Biochemist: The target is a glutathione S-transferase or GST-like protein: MPAEVILYHWEPNANSGKPMLTLAEKGVEYESRYTDLLNFDQHRPEYLKMNPLGTIPVMTHGDRVLTESTAIMEYVNEAFEGPQLMPASPVERQQVRWWMKFMDQWLAPSFSMIGWSIFVGPSVRARNPEDLEAAIKRIPMAERRMAWRKALYNQFSAEELAESQRRVTKGIRILEEKLSQSTWLVGEQYTLADINGFNLAYALPLSQPDLSNDQKTPHIMEWLRKIYERPATKKTWALGRTELTRRVKILERGETA

The starting minibinder has 63 residues: MIDFDKLSNSEKKELLALFLAQEADDMGVTVVDNKDGSDSVVVVEHDDDGKPIEVIVTYPKDN

Predicted structure:
């Protein structure tokens, strides 16, 4: 019989990883349908009918269609038996959602600005800009065209970059301070906040090594390693198809970050 | 702040691929090992007709 739960997902280090890890932590069996962005799977008519935005992931549960990775996480925790990933009290539930919003709305956008400026910009500026400009012009989404063009023509302002870096730096300090006081982001319970947070934060020691490492952020590093070694995380990341997404060497015990 | 100019070509490739894989839910990213020993990060966007728009960044081999 076909699985009642189907997850259309890409790599576990992308937003797909959020519902993938949540399903694994709940012990929910699902049909993994790797949705390959390089083969345009998200542009198939059947996929666009489920999600007109063409984004990944999408989960189906029976005849229900669910989109938006963080919203899917909350659905999975509520709809299935297994370990509870949200605390009982309203104040603790508010804290879980506060951390998810902090990651999605404070830290991620600042990380995005820095990445376009620092990683994409120098890489594309080493090329003939006329070839890249022809490609950019065909991209339908204006904000995506603007990101590529700002990277290509080095048009991120110094003030905007400095502010984004300031927010990342402050976010790392907020995370480290919290994790110095509790095992998980919300006290002693592993929650959706930790799953959501790991999906972004695992990259901090890779992309911000001067700010996040065993010396400066020992509590972030321990928190990342605790999540990385969980059976559910291993099961989830084993579905990745690249070495980068299946193994993060600095998060293995005995490795220095 | 990471200093991109001090990174090896392998590190540049890995960090570019890492960032782009996390950036968008509608953009494909892969790394291709070319026959001449260079590596390329291939990013796939799509136009309104669903045809691929490839953005390719090639890093020379580390001789």
């Amino acid at each position: 019989m076909p699985a009642e739960v189907i997850l259309y997902h890409w790599e576990p280090n992308a937003n797909s990883g959020k519902p993938m890890l949540t399903l694994a932590e709940k012990g929910v069996e699902y049909e993994s349908r790797y949705t390959d962005l390089l083969n345009f799977d998200q542009h198939r008519p059947e996929y666009l009918k489920m999600n007109p935005l063409g984004t990944i992931p999408v989960m189906t549960h029976g005849d229900r269609v669910l989109t938006e990775s963080t919203a899917i996480m909350e659905y999975v925790n509520e709809a299935f038996e297994g370990p509870q990933l949200m605390p009982a009290s309203p104040v603790e539930r508010q804290q879980v959602r506060w951390w998810m919003k902090f990651m999605d709305q404070w830290l991620a956008p600042s990380f995005s600005m820095i990445g376009w400026s620092i990683f994409v910009g120098p890489s594309v500026r080493a090329r003939n800009p006329e070839d890249l400009e022809a490609a950019i012009k065909r991209i339908p989404m204006a904000e995506r065209r603007m990101a590529w063009r700002k990277a290509l023509y080095n048009q991120f302002s110094a003030e905007e970059l400095a502010e984004s870096q300031r927010r990342v730096t402050k976010g790392i300090r907020i995370l480290e301070e919290k994790l110095s006081q509790s095992t998980w982001l919300v006290g002693e319970q592993y929650t959706l906040a930790d799953i959501n947070g790991f999906n972004l934060a695992y990259a901090l020691p890779l992309s911000q090594p001067d700010l996040s490492n065993d010396q400066k952020t020992p509590h972030i590093m321990e928190w990342l390693r605790k999540i990385y070694e969980r059976p559910a995380t291993k099961k989830t990341w084993a579905l990745g198809r690249t070495e980068l997404t299946r193994r993060v060497k600095i998060l293995e015990r005995g490795e220095t970050a | 702040m990471i200093d991109f100019d001090k990174l090896s070509n392998s590190e540049k490739k890995e960090l570019l691929a890492l960032f782009l894989a996390q950036e968008a839910d509608d953009m494909g990213v892969t790394v291709v090992d070319n026959k001449d020993g260079s590596d390329s990060v291939v990013v796939v966007e799509h136009d309104d007709d669903g045809k691929p728009i490839e953005v390719i960044v090639t890093y020379p081999k580390d001789n």

Where do they meet?

Structural biologist: The binder's helix lies against target Trp116, Phe119 and Val120, while its strands reach target Arg138, Arg144 and Trp148. All structures and binding changes here come from computation, not experiment. Each candidate is compared with the parent sequence, the best so far, and replaces it only by ranking better.

Biochemist: What does p.Asp48Glu do?

Structural biologist: Binder Asp48, in a loop, rests against target Pro140. Predicted binding is essentially unchanged. Glutamate keeps that contact, so its extra length apparently adds little.

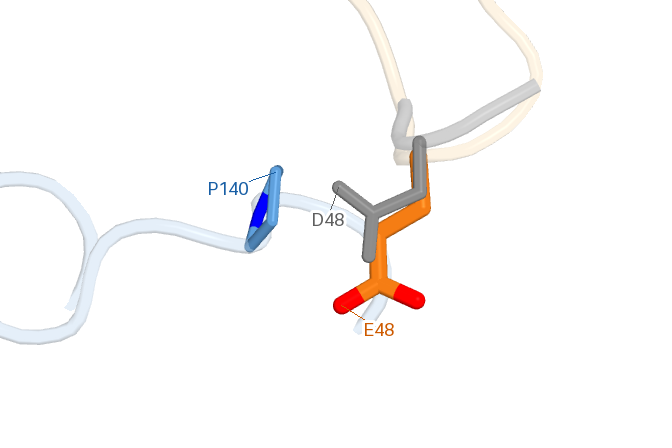
The p.Asp48Glu substitution beside target Pro140, with the old side chain gray, the new one orange and the target blue. Dashes in these pictures mark polar contacts in a single prediction; some don't hold up in repeat predictions, and the text doesn't count them.

Biochemist: And p.Asp25Tyr?

Structural biologist: This loop aspartate hydrogen-bonds to target Asn15, touches Thr55 and pairs backbones with Ile56. The candidate ranks worse. Tyrosine cannot be placed reliably, but its ring may crowd a spot suited to a small polar group.

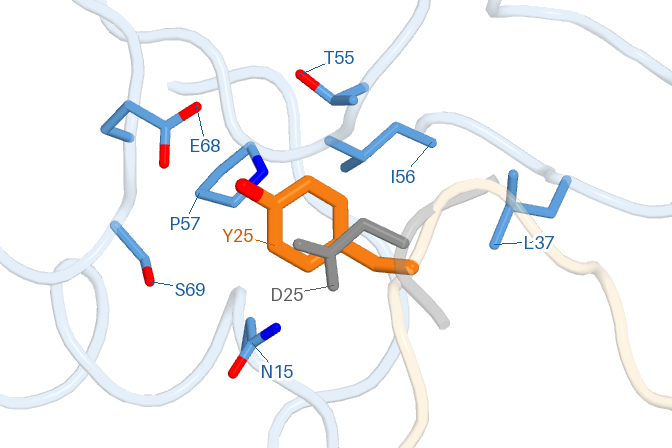
The p.Asp25Tyr substitution near target Asn15, Thr55 and Ile56.

Biochemist: What about p.Glu45Ala + p.Lys51Phe?

Structural biologist: On the binder's strands, Glu45 forms a salt bridge with target Arg144 and a hydrogen bond with Trp148, while binder Lys51 only grazes target Arg138. Predicted binding is weaker. The new geometry is uncertain; losing the carboxylate is a plausible cause, though neither substitution is tested alone.

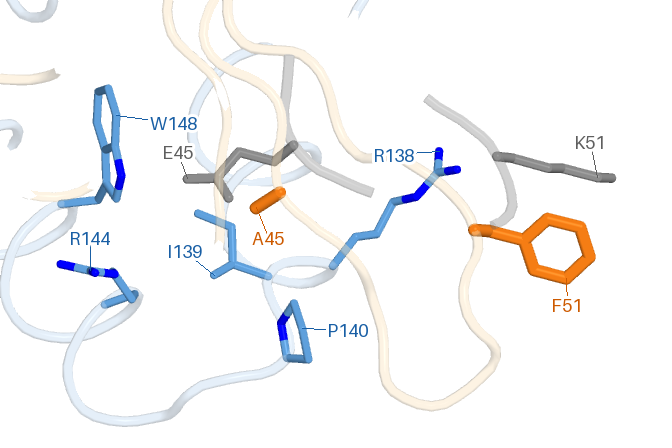
The p.Glu45Ala + p.Lys51Phe pair with target Arg138, Arg144 and Trp148.

Biochemist: How does p.Phe19Leu fare?

Structural biologist: The helix's Phe19 nestles among target Ser112, Gly115, Trp116, Phe119 and Val120. Leucine scores below the parent sequence. Its placement is unclear, but a smaller, branched side chain probably fills that hollow less completely.

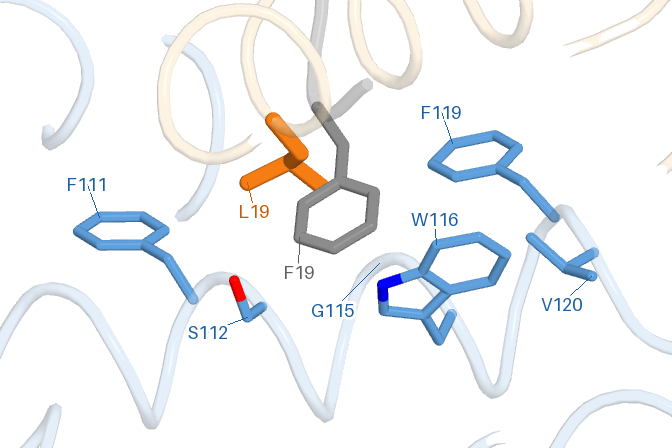
The p.Phe19Leu substitution among target Gly115, Trp116 and Phe119.

Biochemist: And p.Val44Ala + p.Lys51Ala?

Structural biologist: Binder Val44, on the second strand, leans on target Leu38 and Phe40; the lysine has only its marginal contact. The pair is predicted to weaken binding. No dependable structure emerges, so lost hydrophobic contact is only a suspicion, and removing the lysine may contribute.

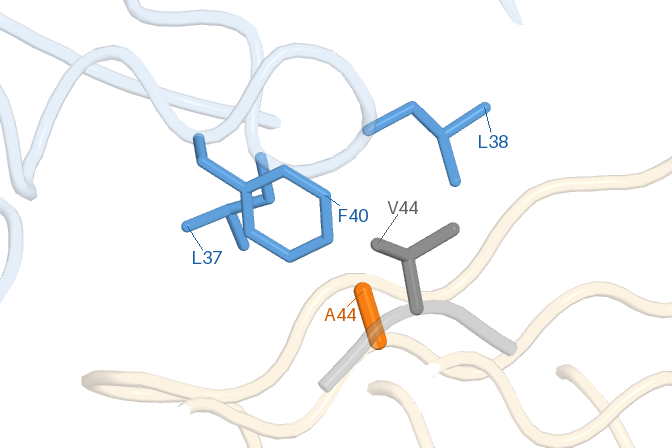
The p.Val44Ala substitution beside target Leu37, Leu38 and Phe40.

Biochemist: What happens with p.Phe19Tyr?

Structural biologist: This adds a hydroxyl to the ring lying against target Gly115 and Trp116. It ranks worse. The resulting arrangement is doubtful, but the hollow may lack room or a partner for that polar group.

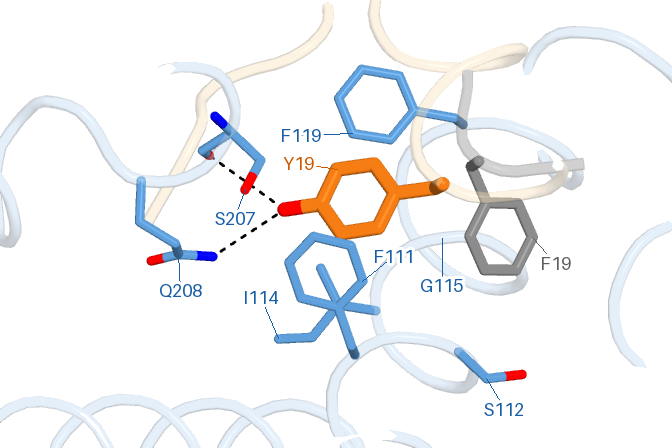
The p.Phe19Tyr substitution with target Ser112, Gly115 and Phe119.

Biochemist: And p.Phe19Ser + p.Val55Tyr?

Structural biologist: That same ring goes, along with a third-strand valine touching target Leu132 and Trp148. Predicted binding is weaker. Neither new residue can be located with confidence. Since leucine and tyrosine also fall short at binder position 19, I suspect the missing phenylalanine, without excluding the second substitution.

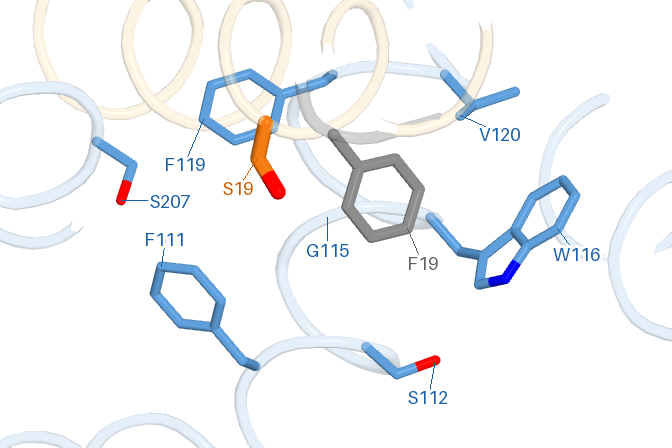
The p.Phe19Ser substitution, overlaid on the earlier design's pose, near target Trp116, Phe119 and Val120.

Biochemist: What does p.Val55Phe do?

Structural biologist: Here only that valine, beside target Leu132 and Trp148, changes. The candidate ranks better and becomes the parent sequence. Phenylalanine keeps both partners and adds target Ala135, Ile136 and Ile139, apparently covering a hydrophobic patch that valine is too short to span.

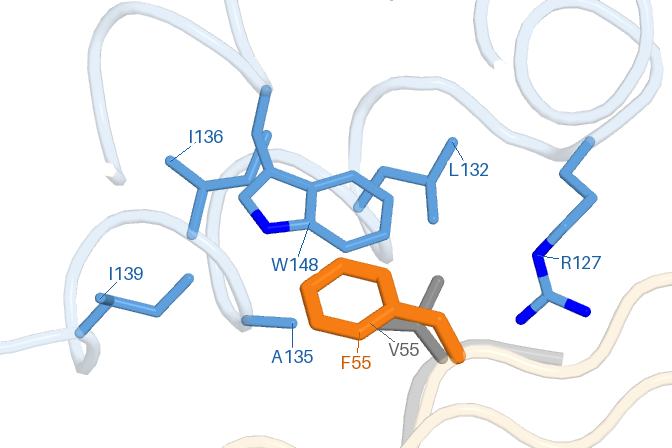
The p.Val55Phe substitution among target Leu132, Ile136, Ile139 and Trp148.

Biochemist: How about p.Asp26Arg?

Structural biologist: Binder Asp26 forms a salt bridge from its loop to target Arg144. Predicted binding is far weaker. There is no trustworthy model of the new contacts, but reversing the charge probably turns attraction into repulsion.

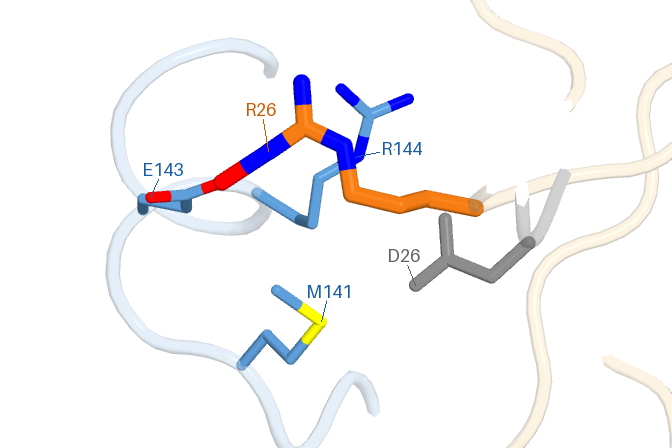
The p.Asp26Arg substitution near target Met141, Glu143 and Arg144.

Biochemist: And p.Phe4Tyr + p.Leu18Asp?

Structural biologist: The loop phenylalanine touches target Ile118, Phe119 and Pro122; the helical leucine touches target Ala203 and Leu206. The candidate ranks about level, so neither is kept. Tyrosine loses target Phe119, aspartate hydrogen-bonds to target Asn13 and Tyr202, and binder Met1 reaches target Leu161. These gains may offset the lost hydrophobic contacts.

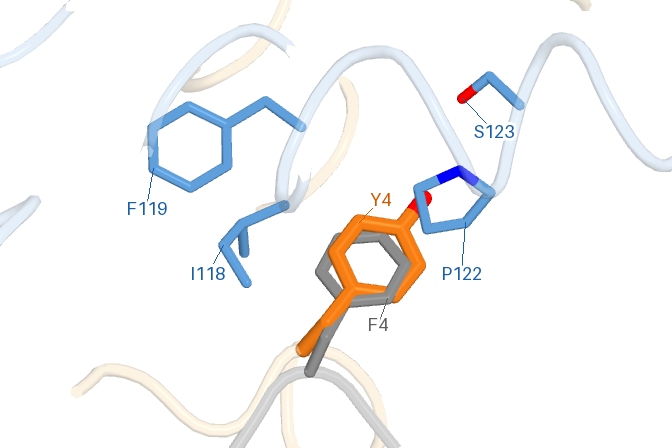
The p.Phe4Tyr substitution beside target Ile118, Phe119 and Pro122.

Biochemist: What about p.Leu15Met + p.Ile53Tyr?

Structural biologist: The helix's Leu15 meets target Phe119, and the third strand's Ile53 meets target Ala135, Arg138 and Ile139. The pair scores below the parent sequence. Methionine adds target Leu206, and tyrosine hydrogen-bonds to the target backbone at Ala135 and Ile139. However, binder Pro52 loses its backbone hydrogen bond to target Arg138, and binder Phe55 loses target Ile139. Disturbing neighbors may cost more than the new bonds repay.

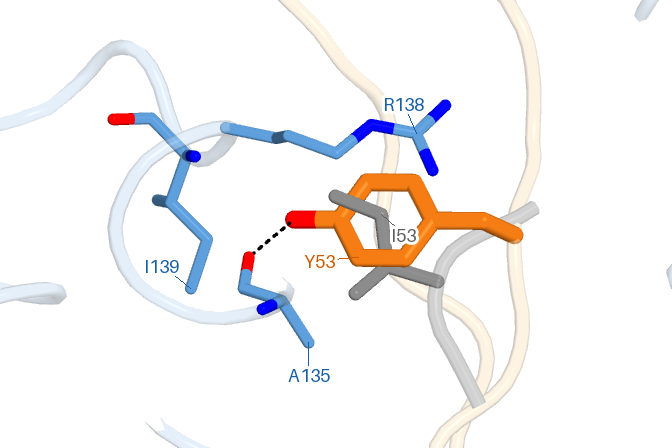
The p.Ile53Tyr substitution with target Ala135, Arg138 and Ile139.

Biochemist: And p.Val57Phe?

Structural biologist: This third-strand valine contacts target Ser123. The substitution is predicted to strengthen binding and is carried forward. The ring also reaches target Val124, Arg127 and Trp148, probably burying more surface.

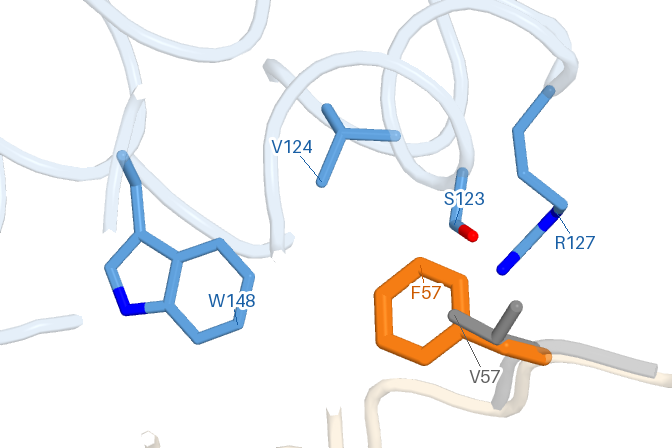
The p.Val57Phe substitution among target Ser123, Val124, Arg127 and Trp148.

Biochemist: How does p.Ala24Gln fare?

Structural biologist: Binder Ala24, in a loop, just brushes target Arg144. Predicted binding is much the same, so alanine stays. Glutamine settles against that arginine and binder Leu15 gains target Ser207, but binder His46 and Pro52 lose target His43 and Phe40, respectively, perhaps cancelling any benefit.

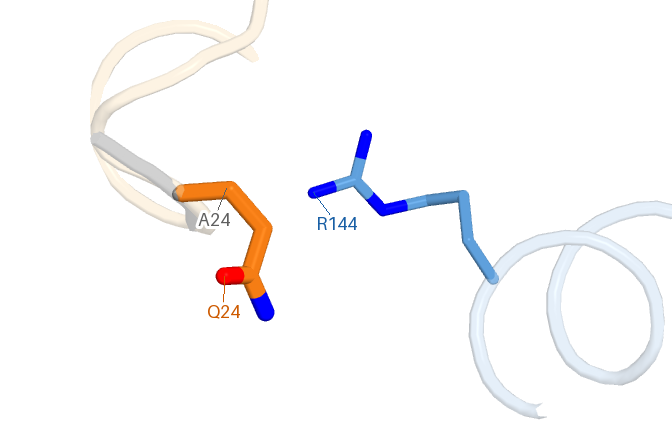
The p.Ala24Gln substitution beside target Arg144.

Biochemist: What about p.Glu11Lys + p.Leu20Phe?

Structural biologist: Both lie in the binder's helix, where Glu11 has no consistent partner and Leu20 touches target Trp116 and Val120. The candidate scores above the parent sequence and replaces it. Lysine hydrogen-bonds to the backbone of target Leu206, and phenylalanine adds target Trp148. Other contacts shift, with target Phe119 gaining binder Leu16 but losing binder Ile2 and Phe19. Either substitution, or both, could explain the improvement.

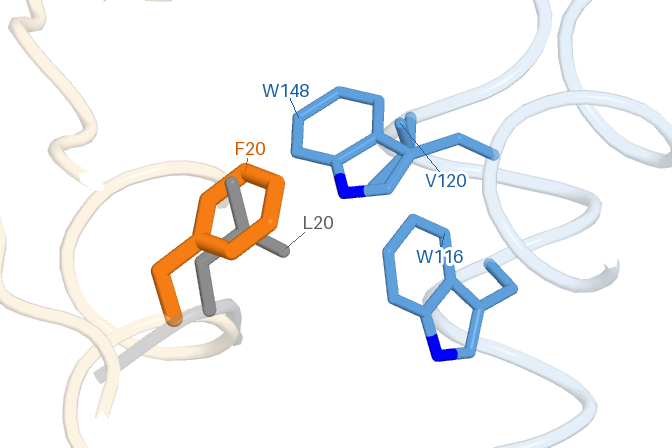
The p.Leu20Phe substitution near target Trp116, Val120 and Trp148.

Biochemist: And p.Phe20His?

Structural biologist: Binder Phe20 spans target Trp116, Val120 and Trp148. Histidine ranks worse. It keeps both tryptophans but loses the valine, and contacts rearrange elsewhere, including a new salt bridge from binder Glu14 to target Arg247. A smaller, more polar ring probably suits this greasy patch less well.

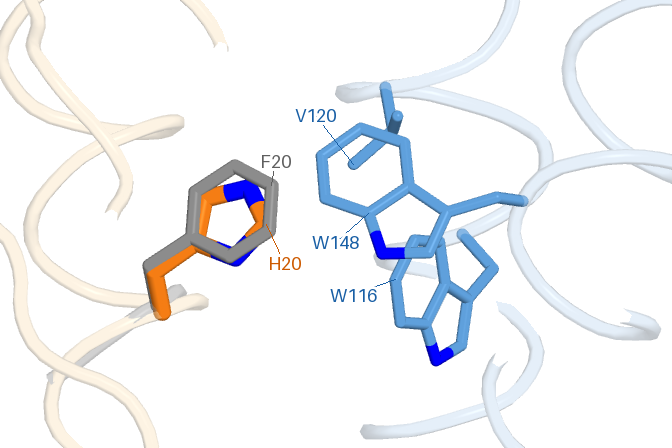
The p.Phe20His substitution near target Trp116, Val120 and Trp148.

Biochemist: Which design ranks highest overall?

Structural biologist: The one carrying p.Glu11Lys + p.Leu20Phe + p.Val55Phe + p.Val57Phe. Its interface is modelled with confidence, and its predicted binding is far stronger than the starting design's: MIDFDKLSNSKKKELLALFFAQEADDMGVTVVDNKDGSDSVVVVEHDDDGKPIEFIFTYPKDN

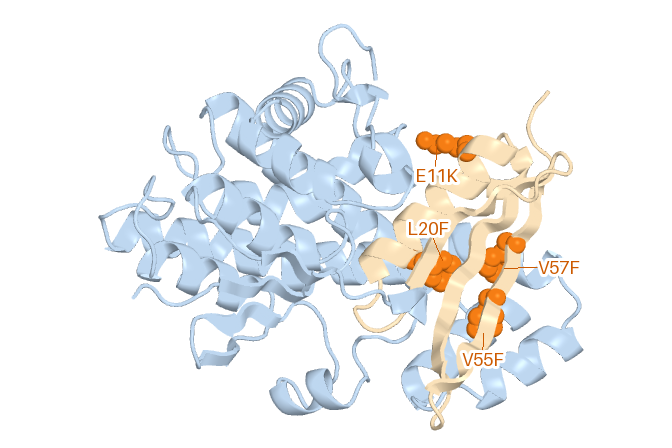
The final complex, with the target pale blue, the binder pale orange and side chains differing from the start as orange spheres.

Biochemist: So what does this target want from a binder?

Structural biologist: The predictions favor phenylalanine at binder position 19, against target Trp116, and at 20, 55 and 57, around target Trp148. Binder Lys11 fits too, though its own contribution is unresolved. They also favor keeping binder Asp25 beside target Asn15, and binder Asp26 and probably Glu45 beside target Arg144. Paired substitutions tentatively support branched hydrophobic residues at binder positions 44 and 53. The predictions argue against positive charge at 26, a bulky ring at 25, smaller or more polar side chains at 19 and 20, and new hydrogen bonds that come at the expense of neighboring contacts.